# A nanobody against a bacterial DUF433 domain-containing protein

## The starting interface

The starting design was a 120-residue nanobody that sat with all three CDR loops against a bacterial DUF433 domain-containing protein. All structures and outcomes here are computer predictions based on a modelled interface score, not measurements.

Target: MKGARTMQAVASWISKKADRCGGDACIRDTRIPVWVLVGYRRLGTTDHEILRAYPTLLAGDLEAAWDYLAKNPEEIATAIRENQEGADGFVE

Starting design: QVQLQESGGGLVQPGGSLRLSCTASESIVFNLSVGWYRQISGKERELVARIRIFSGSTDYSDSVKGRFTITRDNTKNTVYLQMNSLKRGDTAVYYCNARRLGGDSFENIWGQGTQVTVSS

Predicted structure:
């Protein structure tokens, strides 16, 4: 039985699955890509504003995303560039 | 729900200019791109111009390149389309589009459209 969650009880992780976020790094089992969160931060959006915009995220998720960026800066820069072109493509 | 409101459409003579505005009900910094599409009567909706919010880079269709300019003002949550040297073939309903990550899926938000008519 799961009790009330604390930051210690729910670990944040980064997953990379081909069928989720197109294989880009994303938060836990969500479809929220790290590259999107990094894009918001680069525009000056605060963690608080991001958490309000995406209620499924936990504060620890953003810490995990920033740690992932610190360890994989070129991967995230590439994902932003490539997905900006792809995300802006034709969509039904 | 995010809403987009277009303005600035109307009747103009060939060679004239118009400026379209698209104002979002929420901050555009959460959009991946904002752009303009048009639907010429009897044809499919086509891209006119797009600006990518993270990078600021832009795309233009070949038919408007050099004549139209897309810009943004994040403080007003507004994207503009300056249309110069208008031709009769530019007559269309112009739609603002924003692409964003919603909850955890990408989505497109469309305005209601504004008519641009180029006629003498």
């Amino acid at each position: 039985m799961k009790g009330a969650r604390t930051m210690q009880a729910v670990a944040s992780w980064i997953s990379k699955k081909a069928d989720r976020c197109g294989g880009d790094a994303c938060i836990r089992d969500t479809r929220i890509p790290v590259w999107v969160l990094v894009g918001y931060r680069r525009l000056g959006t605060t963690d608080h504003e991001i958490l309000r915009a995406y209620p499924t995220l936990l504060a620890g998720d953003l810490e995990a995303a920033w740690d992932y960026l610190a360890k994989n800066p070129e991967e995230i820069a590439t994902a932003i560039r490539e997905n900006q072109e792809g995300a802006d493509g034709f969509v039904e | 729900q995010v809403q987009l409101q277009e303005s600035g459409g109307g009747l103009v003579q060939p060679g004239g200019s118009l400026r379209l505005s698209c104002t979002a009900s929420e901050s555009i910094v959460f959009n991946l791109s904002v752009g303009w599409y048009r639907q010429i009567s009897g044809k499919e909706r086509e891209l006119v111009a797009r600006i990518r919010i993270f990078s600021g880079s832009t795309d233009y269709s070949d038919s408007v390149k050099g004549r139209f300019t897309i810009t943004r003002d994040n403080t007003k949550n507004t994207v503009y389309l300056q249309m110069n040297s208008l031709k009769r073939g530019d007559t269309a309903v112009y739609y603002c589009n924003a692409r964003r990550l919603g909850g955890d899926s990408f989505e497109n938000i469309w305005g209601q459209g504004t008519q641009v008519t180029v006629s003498s």

Residues are numbered sequentially along each chain, not by an antibody scheme.

From CDR2, Phe54 lay among the target's helical residues Trp35, Val36, Gly39, Tyr40, Leu43, Ile80 and Gln84, while Arg52 formed a salt bridge with target Asp88. CDR1 placed Phe30 against target Tyr40, Thr45, Glu49 and Ala53. In CDR3, Leu101 rested on target Ile32, Val36 and Tyr54, and Phe106 on target Trp35.

Each round mutated the reference, meaning the best design so far, and was compared with it.

## CDR1 and CDR3

Round 1 paired Phe30→Tyr with Leu101→Met and was strongly disfavored by the calculation. Both original side chains had rested on partly nonpolar target surfaces, around Tyr40 and Val36 respectively. The variant could not be placed reliably, so neither the added hydroxyl nor the more flexible methionine could be singled out.

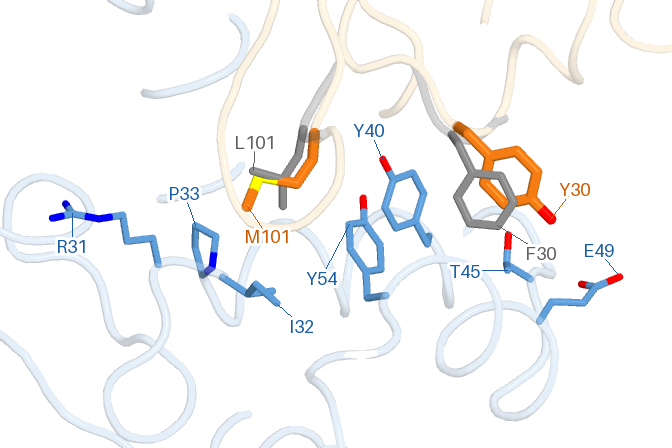
Phe30→Tyr and Leu101→Met near target Tyr40, Glu49, Ile32 and Tyr54, with old side chains gray, new ones orange and target residues blue. Here and below, any dashes link polar atoms that lie close in one sampled model; only those that persist from model to model count as bonds in the text.

Asn108→Val, in round 2, left the score essentially unchanged. This CDR3 asparagine had only grazed target Val91, and valine found no lasting partner. Binder Phe106 gained contact with target Val36, while hydrogen bonds from CDR1 to target Gln84 and Asp88 disappeared. The starting design remained the reference.

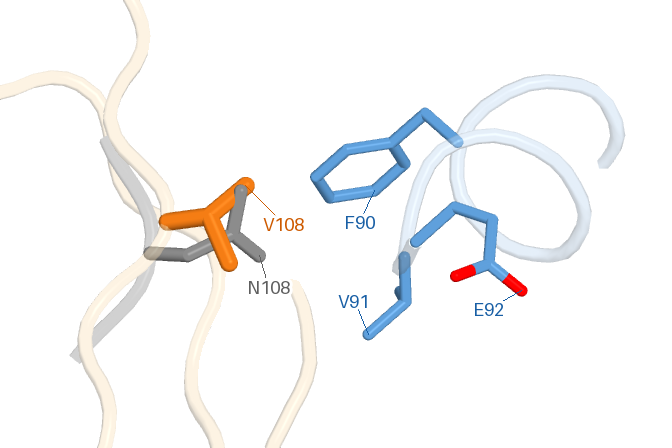
Asn108→Val beside target Phe90, Val91 and Glu92.

In round 3, Phe30→Met with Ser33→Arg was neither favored nor disfavored. Methionine gave up the ring's contacts, and arginine traded serine's hydrogen bond to target Asp88 for bonds to the backbone of Asn83 and Gln84. The nanobody shifted, bringing its Ile28 onto target Tyr40 and Ala53, which may have compensated for the missing ring. Neither mutation was kept.

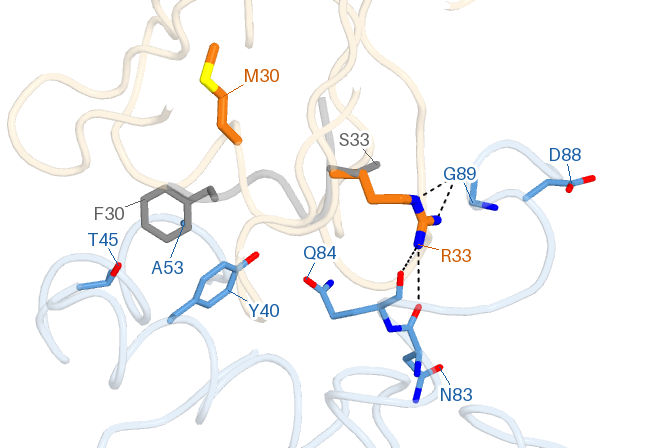
Phe30→Met and Ser33→Arg with target Tyr40, Ala53, Asn83, Gln84 and Asp88.

## CDR2 along the Ile80–Glu85 helix

Round 4 introduced Ser55→Leu, which was superior by the score. Serine had scarcely reached target Gln84, whereas leucine lay against Ile80, Arg81, Gln84 and Glu85, and its backbone hydrogen-bonded to Gln84. The larger nonpolar side chain probably covered both the isoleucine and the carbon stems of its polar neighbors. Binder Arg52 exchanged its Asp88 salt bridge for a bond to the target's Gln84 backbone. This design became the reference.

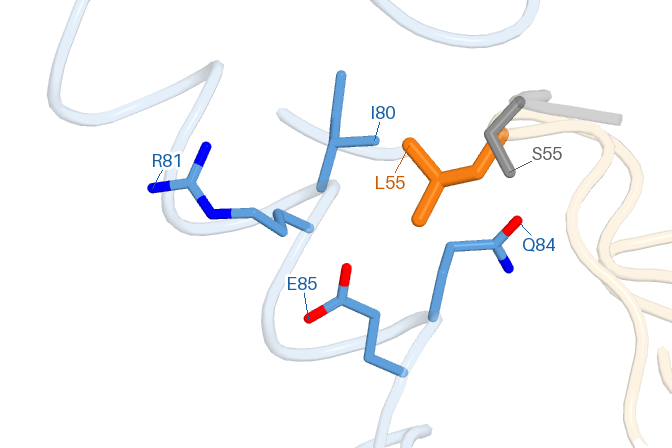
Ser55→Leu against target Ile80, Arg81, Gln84 and Glu85.

The calculation heavily disfavored Phe54→Trp with Phe106→Val in round 5. Phe54 had filled the site between the target's helices, and Phe106 had covered target Trp35, Phe90 and Val91. No dependable complex emerged. Tryptophan may have been too large, or valine too small, but the pairing left the cause open.

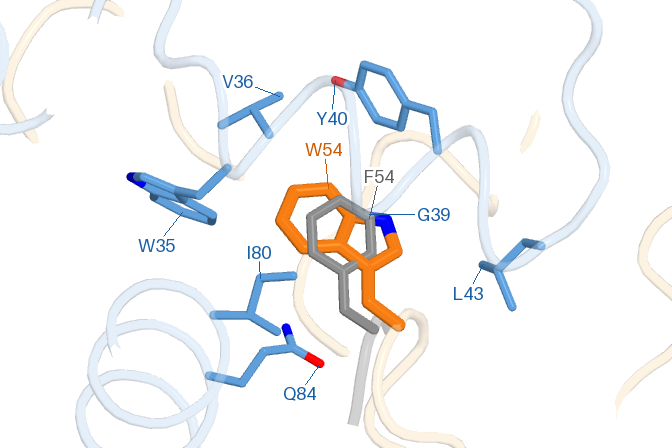
Phe54→Trp among target Trp35, Val36, Gly39, Tyr40, Leu43, Ile80 and Gln84.

Ser57→Arg and Gly103→Asp, tested together in round 6, were favored by the calculation. Serine had made no stable contact, but arginine reached target Glu85 and hydrogen-bonded to its backbone. Binder Arg52 added bonds to the backbone of target Asn83 and Gly86. In CDR3, aspartate lost glycine's faint contact with target Ile32 and Tyr54. This round could not apportion the gain, and both mutations were carried forward.

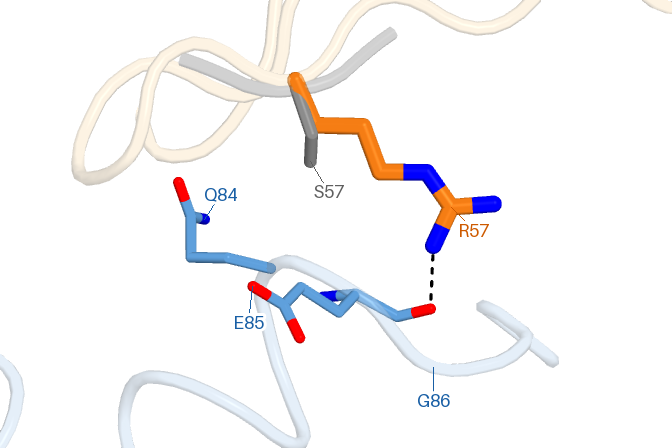
Ser57→Arg near target Gln84, Glu85 and Gly86.

Round 7 combined Leu55→Thr with Arg99→Tyr and scored level with the reference. Threonine gave up leucine's contacts with target Ile80, Arg81 and Glu85, but stayed against Gln84 and added a side-chain hydrogen bond to it. In CDR3, tyrosine did not reproduce arginine's contact with target Phe90. The pair was not retained.

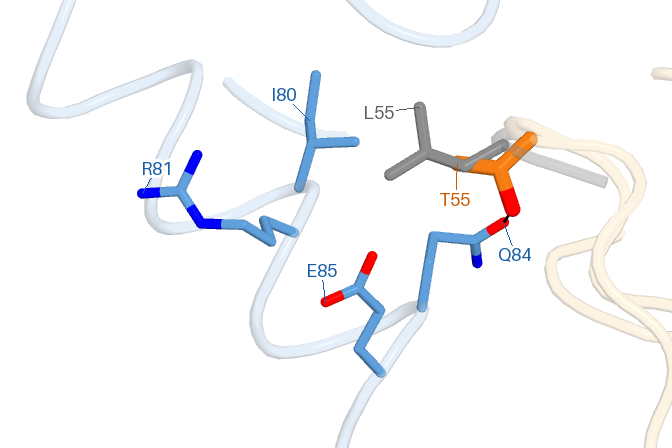
Leu55→Thr, from the double mutant, beside target Ile80, Arg81, Gln84 and Glu85.

On its own, in round 8, Leu55→Thr was inferior by the score. Threonine now only leaned on target Gln84, without hydrogen bonds, and binder Arg52 and Ile53 lost bonds to the same helix. The shorter side chain apparently covered too little of it. Tyr99 may have offset this in round 7, although its contacts did not show how.

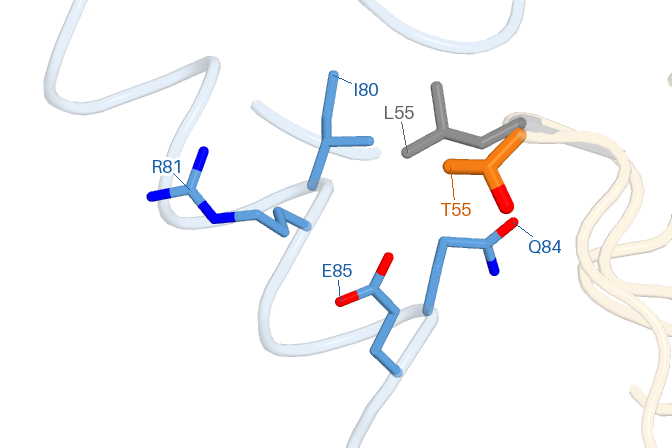
Leu55→Thr alone, with target Ile80, Arg81, Gln84 and Glu85.

## CDR3 and CDR1 around target Tyr54 and Leu43

The calculation was indifferent to Leu101→Ala in round 9. Alanine no longer packed against target Ile32 or Tyr54, and the nanobody moved, but the Val36 contact and the binder's backbone hydrogen bond to Tyr54 survived. Leucine's full bulk therefore seemed dispensable, though it stayed in the reference.

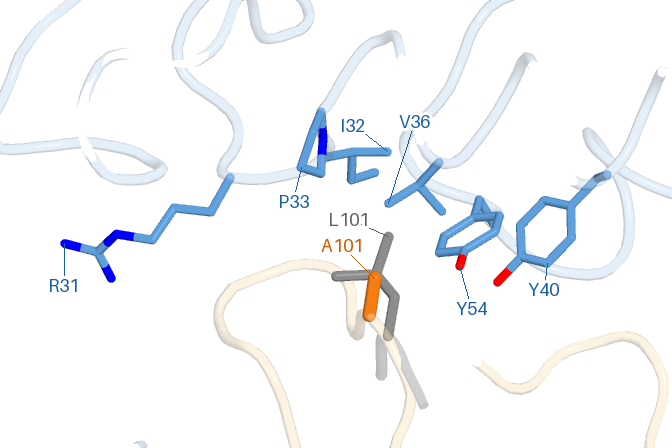
Leu101→Ala near target Ile32, Pro33, Val36 and Tyr54.

Val29→Leu proved superior by the score in round 10. In the reference, this CDR1 valine had only brushed target Tyr40, Leu43 and Thr45, whereas leucine settled against Leu43. Its extra carbon plausibly closed a gap between nonpolar side chains, with no other contact changes noted. The mutation joined the reference.

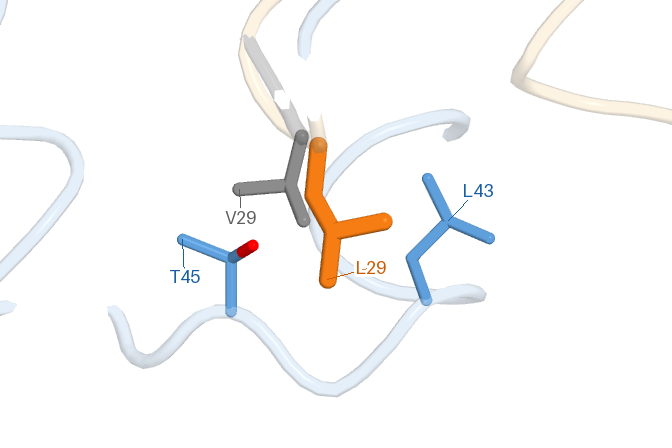
Val29→Leu beside target Leu43 and Thr45.

Round 11 made Gly102→Ser, which the calculation disfavored. Glycine had lain just within reach of target Tyr54, and serine held no contact. Neighboring Leu101 lost target Pro33, while binder Arg57 swapped its backbone bond to target Glu85 for a salt bridge. The loop may have needed a backbone shape that glycine adopts more easily.

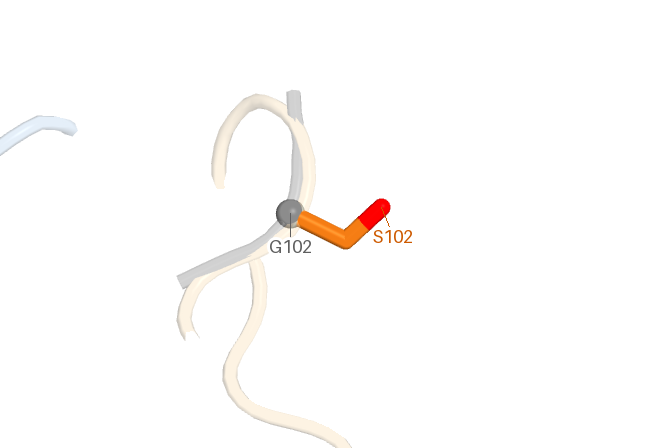
Gly102→Ser, with no target residue close enough to be drawn.

## The surface from target Trp35 to Asp88

In round 12, Leu32→Arg was inferior to the reference by the score. This CDR1 leucine had rested on target Trp35, with its backbone bonded to Gln84. Arginine instead formed a salt bridge with target Asp88, and the nanobody shifted, pulling its Leu29 off target Leu43 and its Phe30 off Tyr40 and Thr45. The ion pair apparently did not repay the disturbed packing.

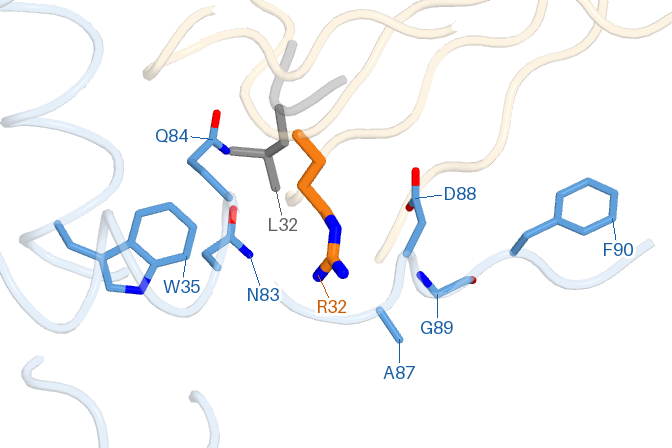
Leu32→Arg with target Trp35, Gln84 and Asp88.

The calculation disfavored Arg52→Gln in round 13. Arginine had hydrogen-bonded to the backbone of target Asn83, Gln84 and Gly86, where a helix ends and carbonyl oxygens are typically exposed. Glutamine, shorter and with fewer donors, kept only the Gln84 bond. Binder Leu55 and Arg57 also lost hydrogen bonds, suggesting that Arg52 helped seat the whole loop.

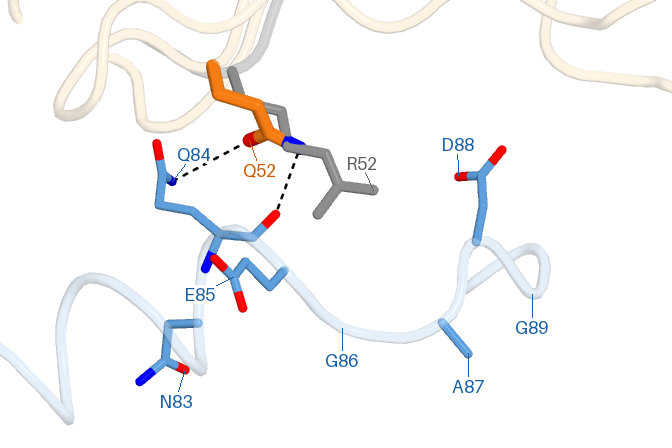
Arg52→Gln near target Asn83, Gln84 and Gly86.

Arg52→Glu, in round 14, was far inferior by the score. Glutamate still touched target Gln84 but could not donate hydrogen bonds to backbone carbonyls, and binder Ile53 and Arg57 lost their bonds to the helix too. Its negative charge, near target Glu85 and Asp88, probably added repulsion.

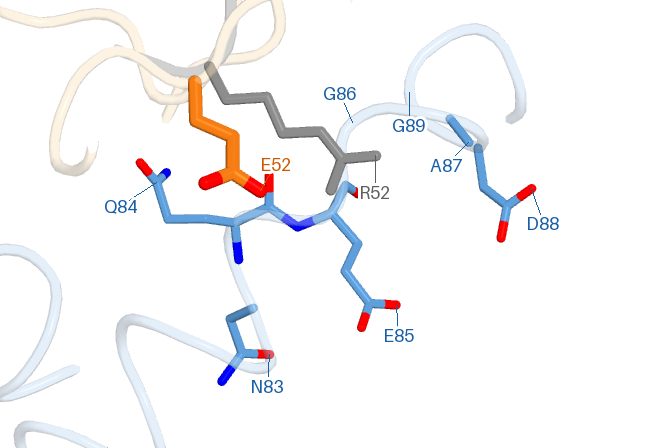
Arg52→Glu near target Gln84, Glu85, Gly86 and Asp88.

## Contacts across CDR2 and CDR3

Round 15 applied the reversion Asp103→Gly, and the calculation disfavored it. Aspartate had no persistent target partner, and glycine regained only marginal contact with target Ile32 and Tyr54. Yet binder Leu29 left target Leu43, and Arg52 and Arg57 lost bonds to the target backbone. Asp103 thus contributed in its own right, perhaps by restraining CDR3, though no direct contact explained this.

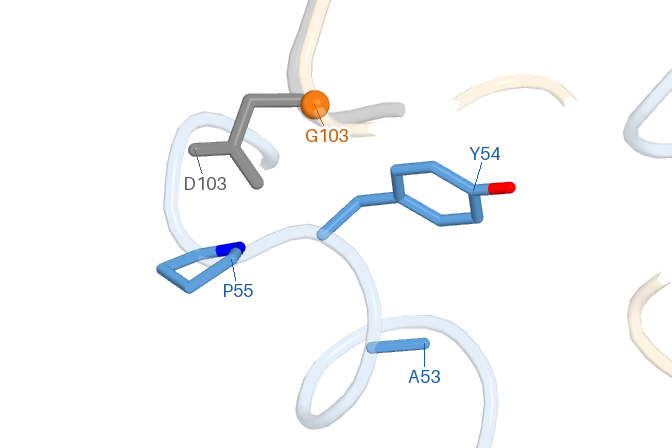
Asp103→Gly near target Ala53, Tyr54 and Pro55.

Leu55→Tyr with Leu101→Tyr, in round 16, came out markedly inferior by the score. The tyrosines hydrogen-bonded to the target backbone, at Arg81 and Arg31 respectively, but lost the leucines' contacts with Glu85 and Ile32. The nanobody was displaced, separating its Arg52 from target Asn83 and Gly86 and its Leu29 from Leu43. One or both rings may have been too bulky.

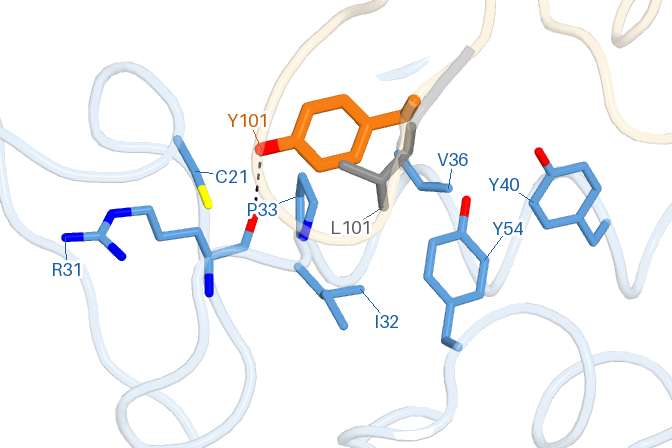
Leu101→Tyr among target Arg31, Ile32, Pro33, Val36 and Tyr54.

In round 17, Arg52→Asn was strongly disfavored. Asparagine hardly reached target Gln84 and made none of arginine's backbone bonds. Binder Leu55 and Arg57 lost hydrogen bonds as well, despite a new salt bridge from Arg57 to target Glu85. Together with glutamine and glutamate, this suggested that position 52 needed both length and hydrogen-bond donors.

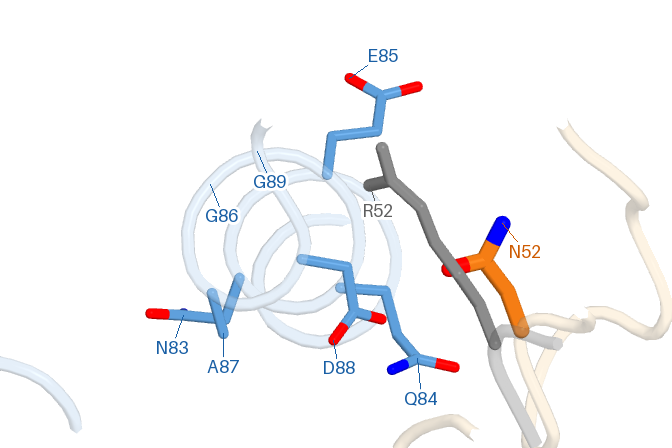
Arg52→Asn near target Asn83, Gln84 and Gly86.

Round 18 joined Leu101→Glu to Glu107→Leu and was inferior by a wide margin. No credible binding arrangement was predicted. Glu107 had no regular target contact, whereas Leu101 had lain on target Ile32, Pro33, Val36 and Tyr54. A charge on that nonpolar patch was a plausible cause, but neither mutation was tested alone.

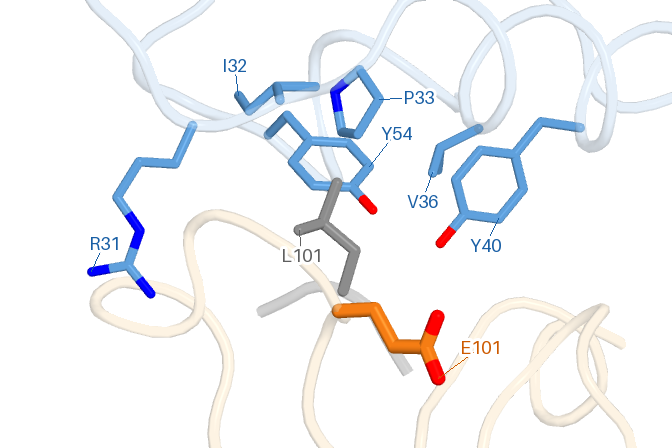
Leu101→Glu among target Ile32, Pro33, Val36 and Tyr54.

Arg100→His made no appreciable difference to the score in round 19. Arginine had not engaged the target steadily, and histidine only skimmed target Tyr40 and Tyr54. CDR1 rearranged, with Leu29 and Asn31 engaging target Tyr40 as Phe30 withdrew and the Leu43 contact was lost. These exchanges apparently balanced, and the mutation was not kept.

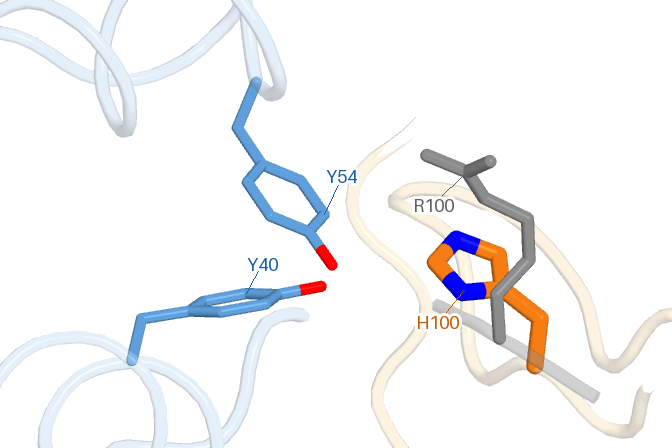
Arg100→His near target Tyr40 and Tyr54.

## The resulting complex

The best design was the reference from round 10, carrying Val29→Leu, Ser55→Leu, Ser57→Arg and Gly103→Asp. It was far superior to the start by the score, and its interface was predicted with confidence.

Final design: QVQLQESGGGLVQPGGSLRLSCTASESILFNLSVGWYRQISGKERELVARIRIFLGRTDYSDSVKGRFTITRDNTKNTVYLQMNSLKRGDTAVYYCNARRLGDDSFENIWGQGTQVTVSS

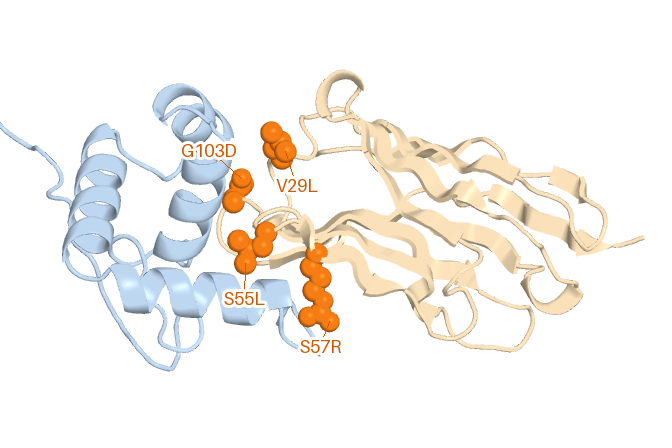
The whole final complex, with the target pale blue, the binder pale orange and side chains that differ from the start as orange spheres.

## What the target wants from a binder

The predictions favored nonpolar cover on the target's helices: binder Leu29 on target Leu43, Leu55 on Ile80, Gln84 and Glu85, and Leu32 on Trp35. Binder Phe54, Phe30 and Phe106 supplied aromatic packing around target Trp35, Val36 and Tyr40, though none was mutated alone. Position 101 accepted leucine or alanine, both of which kept a backbone bond to target Tyr54.

The main polar preference was for a long hydrogen-bond donor, binder Arg52, directed at the backbone of target Asn83, Gln84 and Gly86. Arg57 extended this network to target Glu85, although its separate value was untested. Within CDR3, the predictions favored Gly102 and Asp103 despite little direct contact.

The calculation argued against shorter or acidic side chains at binder position 52, small ones at 55, and arginine at 32 in place of nonpolar packing. Tyrosines at both 55 and 101 were also disfavored, as were the combinations containing Tyr30, Trp54 or Glu101. New salt bridges to target Glu85 or Asp88 brought no net predicted gain when packing or backbone hydrogen bonds were lost with them.